# Recognition of ribosomal RNA methyltransferase H by a helical minibinder

A protein surface that mixes hydrophobic and charged side chains poses a double problem: a partner must cover the nonpolar atoms while accommodating charges that are well served by water. Ribosomal RNA large subunit methyltransferase H from Bacteroidota presented such a site, built from helices and loops, to a 64-residue minibinder. Every structure and binding outcome described here was computed, not measured.

Target sequence: MKITLLNMGKISDSYLKEGIEKYFGRLKHYTQIEIHDLELPAKWQKLPPLELKKKEADLQLKWIEKADCVVLLDESGRQFGSLEFSTFIQQKQLQSIRHLMFVSGGSWGFDTTIYEKAHLKISLSKMTFPHHLVRLIFLEQLYRAFTLLRNEPYHNA

Starting binder: MPTYEQLSDDEKLAIRVLKSTARKHIPARADEVARRATEKFLSQPESPLDILEAIEVIAEVKAE

Co-folded model of the target and the binder:
Amino acid sequence: MKITLLNMGKISDSYLKEGIEKYFGRLKHYTQIEIHDLELPAKWQKLPPLELKKKEADLQLKWIEKADCVVLLDESGRQFGSLEFSTFIQQKQLQSIRHLMFVSGGSWGFDTTIYEKAHLKISLSKMTFPHHLVRLIFLEQLYRAFTLLRNEPYHNA
Amino acid sequence: MPTYEQLSDDEKLAIRVLKSTARKHIPARADEVARRATEKFLSQPESPLDILEAIEVIAEVKAE
Repeated sequence: MKITLLNMGKISDSYLKEGIEKYFGRLKHYTQIEIHDLELPAKWQKLPPLELKKKEADLQLKWIEKADCVVLLDESGRQFGSLEFSTFIQQKQLQSIRHLMFVSGGSWGFDTTIYEKAHLKISLSKMTFPHHLVRLIFLEQLYRAFTLLRNEPYHNA
Repeated sequence: MPTYEQLSDDEKLAIRVLKSTARKHIPARADEVARRATEKFLSQPESPLDILEAIEVIAEVKAE
């Protein structure tokens, strides 16, 4: 099963980049994984939120149509604990999903067209946290899910 | 006394990310966030790293 994390924008924080690369490198030992950071031209980044989301959606839709299962990382989604998330990953493997895609939105969330195309929405936390951390949180939680599935030491629950 | 140097490499990286994040959102409290998160990790020596638990420190400090 191939897993893709599709994001809007680049990360400039050096420690956040380091953390993302560390967990991404670990995940390559468990699954085929890709990370793609989409960018809008600078001239469009000052658009009003509704128009900005539509432009972001144009980029996102090109990637989303390639996947068998599309999951939005969204605060309105179903909340998963680490064990529940590991069970979700296992279920997708057992269902023979070839390409599982997780999508994080831009600063204003997702356009309506993205919500209509997605198969489900999940939230990795009950609390609000700074948006730029979503990528690191997702990768750490995905690594934790794979260690749980293989009964490895990372999660002692 | 718990100190940053006693943390694992993964925990040290998590503290650096939290401190950088706190500098952007609650800059006057960034050192306090790093201190509390360090204490949290060292108080749980056999627990695996959980970045979500460390991020909660930002919310706790912000609510004060």

Each mutant was made from the incumbent, the best design up to that point, and compared with it. All substitutions were in the binder.

## 1. Asp10→Asn and Leu13→Phe

Asp10→Asn and Leu13→Phe were modeled together in helix 1 and appeared to impair binding. Asp10 had formed salt bridges with target Lys22 and Arg26, while Leu13 lay against target Tyr15, Glu18, Gly19 and Lys22. The mutant could not be placed reliably, so lost charge and added bulk both remained possible causes.

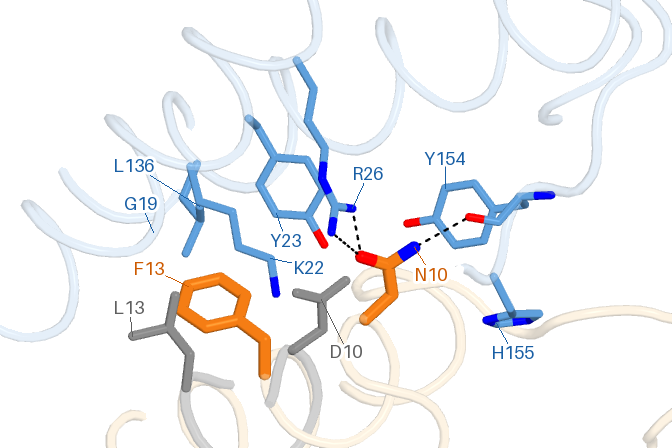
Leu13→Phe and Asp10→Asn, with old side chains gray, new ones orange and target residues, including Gly19, Lys22 and Arg26, blue. Only one of the repeated predictions is pictured each time, with dashes for its possible hydrogen bonds; the text counts only contacts that most of the models share.

## 2. Ala59→Leu

With Ala59→Leu installed in helix 3, the design was predicted to be an equivalent binder. Leucine rested against target Met127, which alanine had only grazed, but contacts elsewhere were both gained and lost. Alanine was retained.

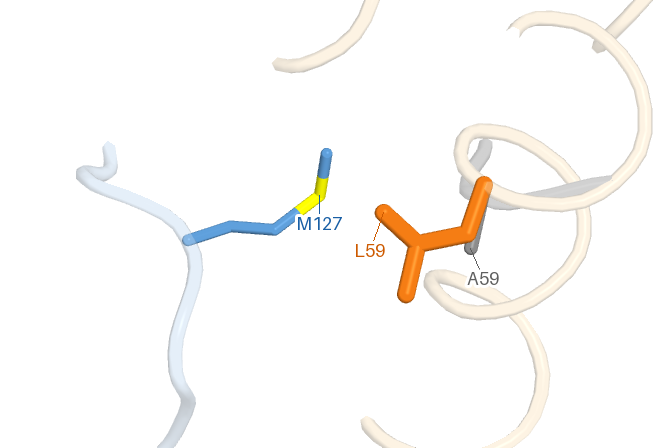
Ala59→Leu beside target Met127, with the old binder laid onto the new pose.

## 3. Ile55→Asp

There was reason to expect that Ile55→Asp made binding weaker. From helix 3, isoleucine had covered target Phe129, Leu133 and Ile137, and the mutant yielded no dependable binding geometry. A carboxylate probably could not repay the cost of shedding water against this nonpolar patch.

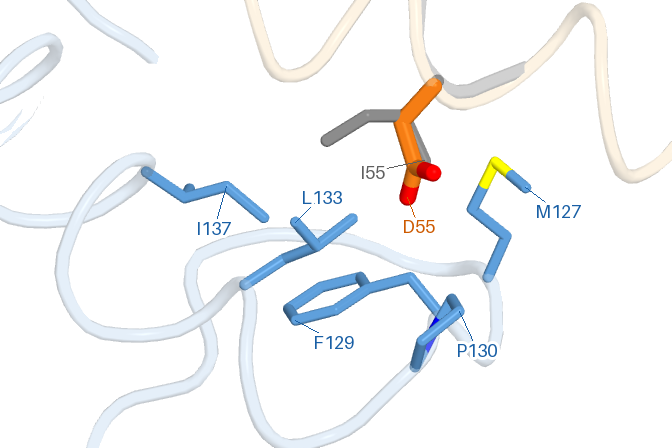
Ile55→Asp laid onto the earlier pose, near target Phe129, Leu133 and Ile137.

## 4. Val17→Trp and Glu56→Trp

Modeled as a pair, Val17→Trp and Glu56→Trp appeared to weaken binding. Val17 in helix 1 had fitted against target Tyr15, Leu16 and Leu136, and Glu56 in helix 3 against target Met127. No trustworthy complex emerged. An indole may have overfilled the space that suited valine, although neither substitution was tested alone.

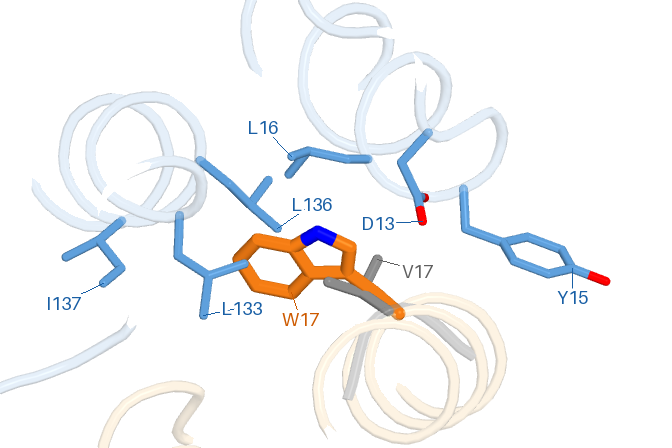
Val17→Trp laid onto the earlier pose, near target Tyr15, Leu16 and Leu136.

## 5. Ser47→Gln

Carrying Ser47→Gln, the binder was predicted to perform about as before. This loop serine had merely brushed target Asn156, and glutamine found no lasting partner, suggesting that little depended on either. The incumbent stood.

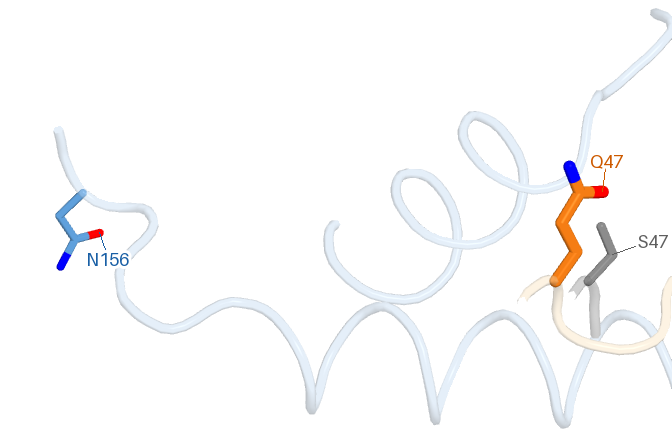
Ser47→Gln near target Asn156.

## 6. Asp50→Pro

Asp50→Pro was expected to make binding far stronger, and the mutant became the incumbent. At the start of helix 3, aspartate had touched target Arg144 but also lain close to the like charge of target Glu140. Proline instead met target Tyr154. Among other shifts, binder Arg16 gained a salt bridge to target Glu18 and binder Leu49 reached target Glu140, while binder Leu13 lost some packing.

Relief of charge repulsion was a likely explanation. Proline also suits the first turn of a helix, where its ring restrains the backbone without breaking a helical hydrogen bond.

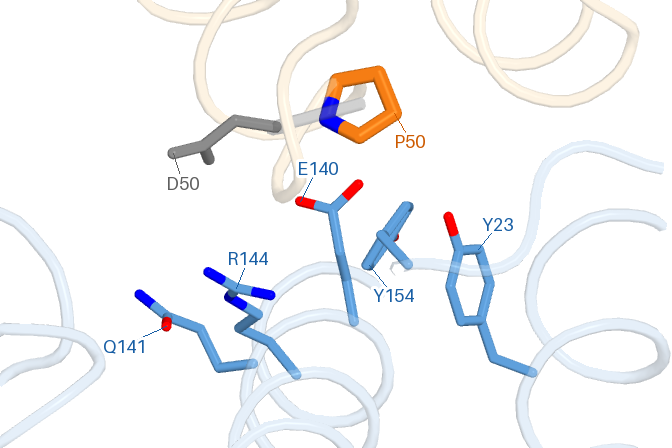
Asp50→Pro among target Glu140, Arg144 and Tyr154.

## 7. Leu49→Asn and Ala59→Tyr

In the model, Leu49→Asn with Ala59→Tyr appeared to impair binding. The loop leucine had lain across target Glu140, Gln141 and Arg144, whereas asparagine offered only a hydrogen bond to Gln141. Tyr59 kept alanine's contact with target Met127, added Phe129 and hydrogen-bonded to the Thr128 backbone. Lost loop packing may have outweighed these gains, but the two effects were not separated.

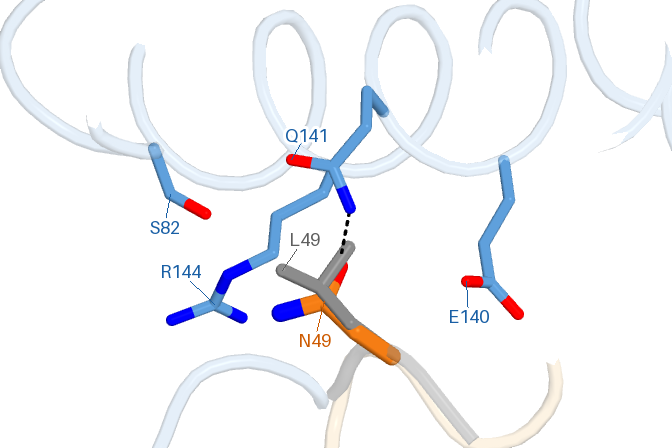
Leu49→Asn beside target Glu140, Gln141 and Arg144.

## 8. Leu13→Trp and Ser47→Met

With Leu13→Trp and Ser47→Met installed, the design was predicted to be a far inferior binder. Tryptophan preserved leucine's contacts with target Glu18 and Gly19 and added Tyr15. Methionine, like serine, scarcely reached target Tyr154. The contacts did not explain so large a decline.

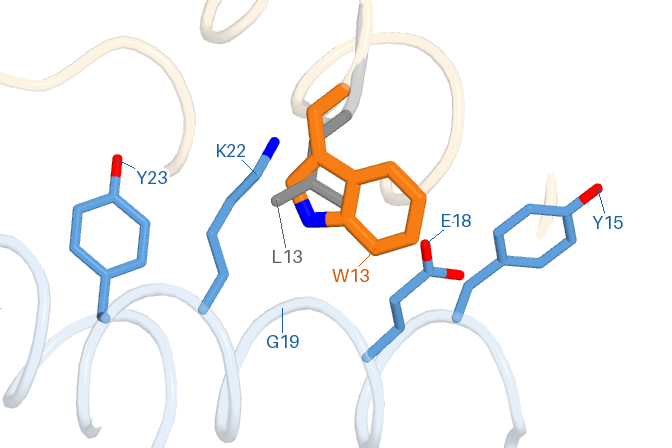
Leu13→Trp beside target Tyr15, Glu18 and Gly19.

## 9. Asp10→Phe and Pro50→Phe

There was reason to expect much weaker binding from Asp10→Phe with Pro50→Phe. The pair removed both the carboxylate that bridged target Lys22 and Arg26 and the proline that met target Tyr154, and the mutant's position on the target was uncertain. Either loss, or the bulk of the new rings, could have contributed.

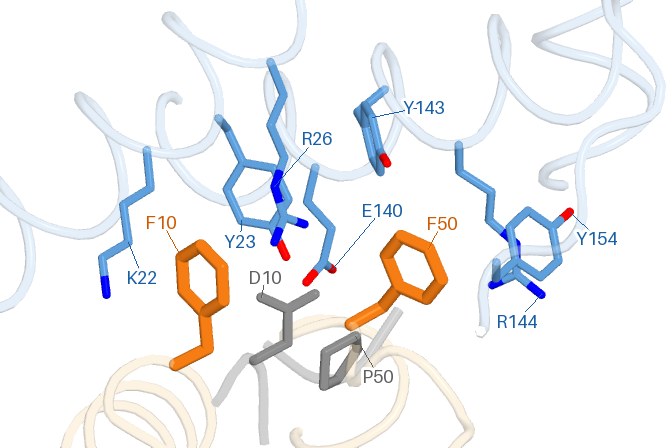
Asp10→Phe and Pro50→Phe with target Lys22, Arg26, Glu140 and Tyr154.

## 10. Asp10→Asn and Lys24→Glu

Asp10→Asn was modeled with Lys24→Glu, and binding appeared to suffer. Asn10 made a hydrogen bond to target Arg26 in place of aspartate's salt bridges. Farther along helix 1, Lys24 had paired with target Asp13, but glutamate held no steady contact. Poorer charge complementarity at either position could have accounted for the result.

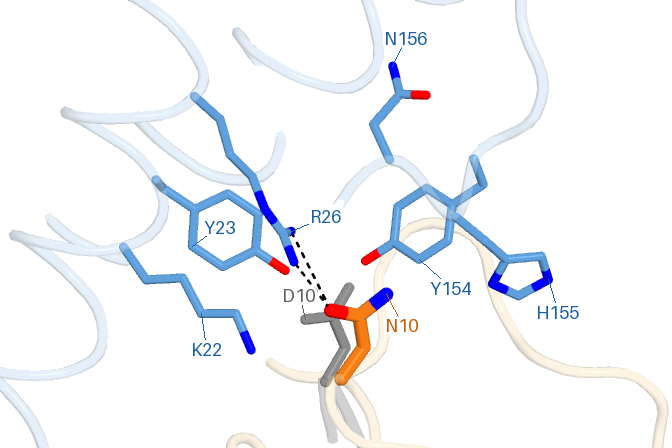
Asp10→Asn near target Lys22 and Arg26.

## 11. Asp10→His

Bearing Asp10→His alone, the binder was predicted to be far inferior. Histidine lay against target Arg26 and hydrogen-bonded to it, but the salt bridges to that residue and to Lys22 were gone. This isolated substitution suggested that hydrogen bonding could not replace a negative charge opposite the basic pair.

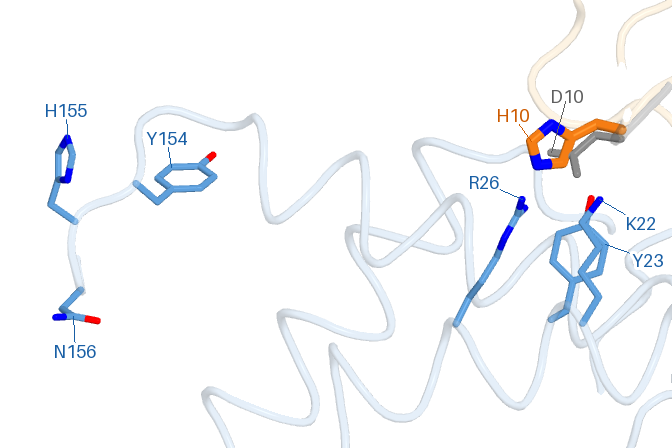
Asp10→His near target Lys22 and Arg26.

## 12. Leu18→Ala and Ile58→Phe

Leu18→Ala with Ile58→Phe was expected to strengthen binding, and both were carried forward. Position 18 in helix 1 had no stable target contact before or after. In helix 3, Phe58 just reached target Pro130, where isoleucine had lacked a partner. Binder Ser20 traded its hydrogen bond to target Asp13 for contact with target Tyr15, which binder Arg16 released. These small shifts did not clearly explain the gain.

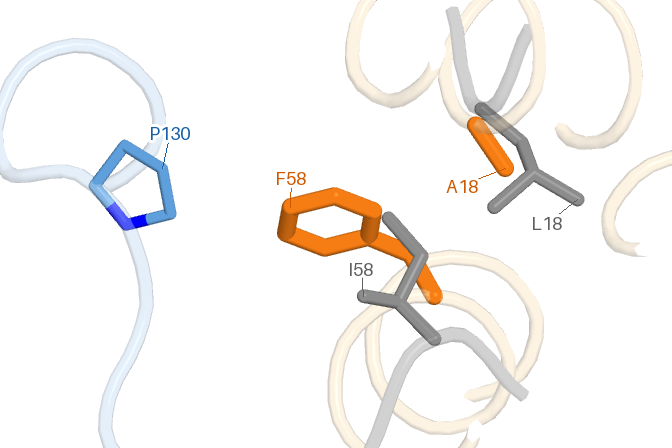
Ile58→Phe and Leu18→Ala, with target Pro130.

## 13. Leu42→Gln and Ile55→Ala

Modeled together, Leu42→Gln and Ile55→Ala appeared to enhance binding, giving a new incumbent. Neither residue at position 42, in helix 2, engaged the target. Ile55 had touched target Phe129 and Leu133, and the smaller alanine reached Ile137 as well. Binder Arg16 and Val17 regained packing, and target Asp13 recovered its hydrogen bond with binder Ser20 but lost its salt bridge with binder Lys24.

Unlike aspartate, alanine kept position 55 nonpolar, and it may have let the helix settle closer. The credit nevertheless belonged to the pair.

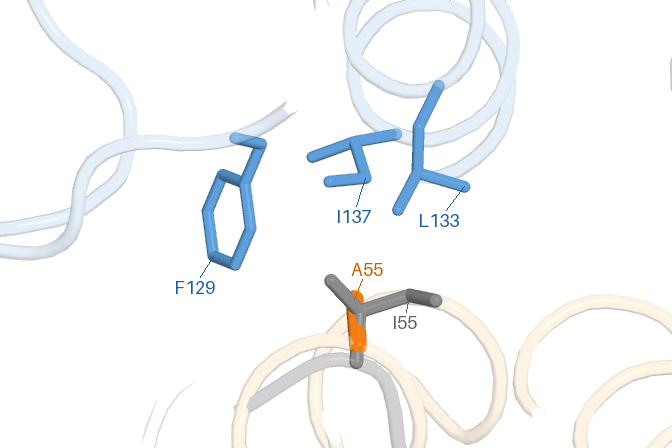
Ile55→Ala facing target Phe129, Leu133 and Ile137.

## 14. Glu46→His and Leu52→Ala

With Glu46→His and Leu52→Ala in place, predicted binding was equivalent, and neither was kept. In the loop, His46 gave up glutamate's hydrogen bond to target Asn156. In helix 3, Ala52 lost leucine's contact with target Phe129 but preserved the backbone hydrogen bond to target Glu140, which needs no particular side chain. The return of binder Lys24's salt bridge to target Asp13 may have offset the losses.

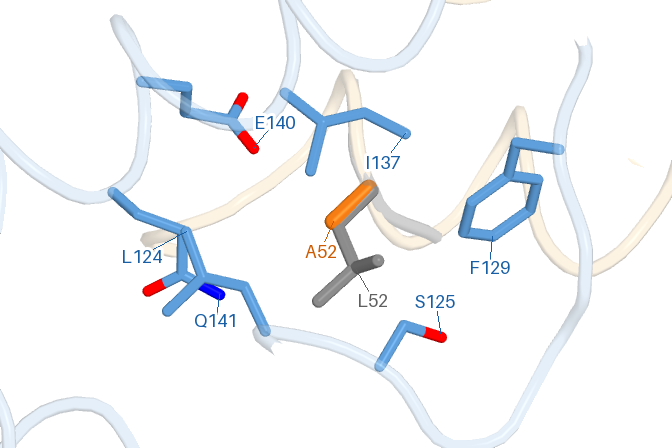
Leu52→Ala near target Phe129, Ile137 and Glu140.

## 15. Thr21→Phe and Leu49→Tyr

Thr21→Phe with Leu49→Tyr was expected to make binding neither stronger nor weaker, and the incumbent remained. Thr21 in helix 1 had skimmed target Pro130 and Leu133, whereas phenylalanine pressed on both and on Leu16 and His132. Tyr49 added target Ser82 to leucine's contacts, while binder Val17 lost target Leu16. Broader contact thus brought no evident benefit.

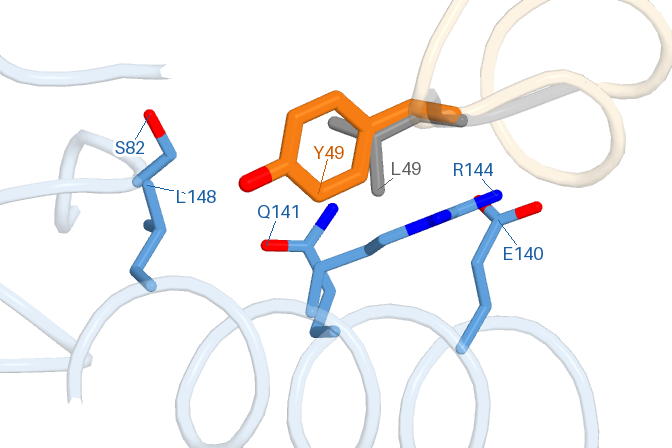
Leu49→Tyr among target Ser82, Glu140, Gln141 and Arg144.

## 16. Gln44→Met

When Gln44→Met was modeled, it appeared to leave binding unaffected and was not adopted. Neither side chain at this loop position made lasting contact with the target.

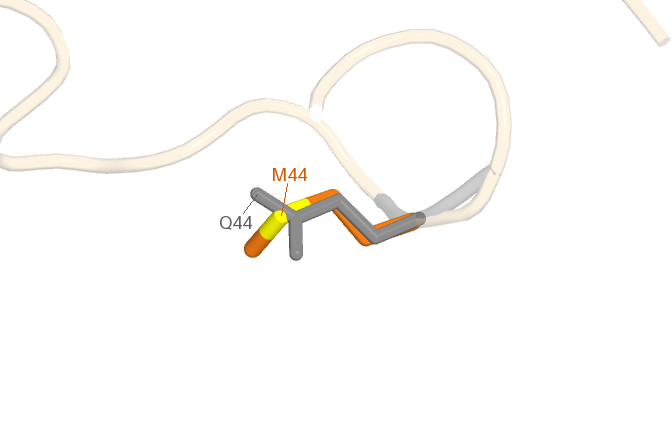
Gln44→Met, with no target residue close enough to be drawn.

## What the target wanted from a binder

The best design was mutant 13, which combined Leu18→Ala, Leu42→Gln, Asp50→Pro, Ile55→Ala and Ile58→Phe. Its interface was modeled with confidence, and its predicted binding was far better than that of the start.

Final binder: MPTYEQLSDDEKLAIRVAKSTARKHIPARADEVARRATEKFQSQPESPLPILEAAEVFAEVKAE

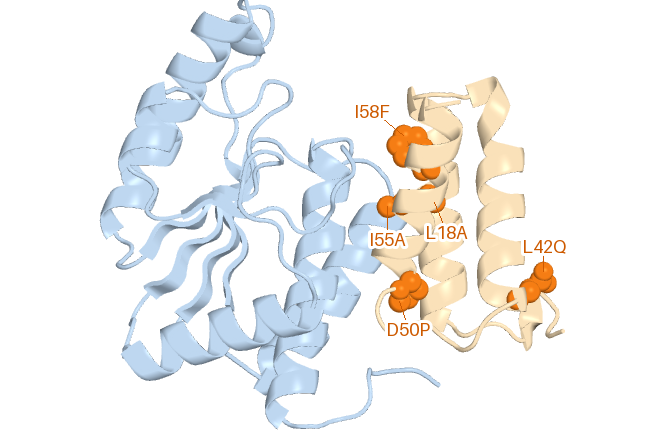
The whole final complex, with the target pale blue, the binder pale orange and side chains that differ from the start as orange spheres.

On binder helix 1, the predictions favored aspartate at position 10, opposite target Lys22 and Arg26; every mutant that replaced it fared worse. They also favored moderate aliphatic side chains, with Leu13 over target Glu18 and Gly19, and Val17 against target Tyr15, Leu16 and Leu136. Aromatic replacements at these two positions fared poorly, though always alongside another substitution.

In the loop and helix 3, the favored arrangement placed a sizable, largely nonpolar residue at position 49 across target Glu140, Gln141 and Arg144, and proline at 50 against target Tyr154. Binder Ile51 contacted target Tyr23, Leu136 and Ile137, while the backbone at positions 51 and 52 hydrogen-bonded to target Glu140. A nonpolar residue at 55, for which alanine sufficed, faced target Phe129, Leu133 and Ile137, with binder Phe58 nearby on target Pro130.

The predictions argued most clearly against removing the negative charge at position 10, or placing one beside target Glu140 or on the hydrophobic patch. Enlarging peripheral side chains at positions 44, 47 and 59 offered no predicted advantage.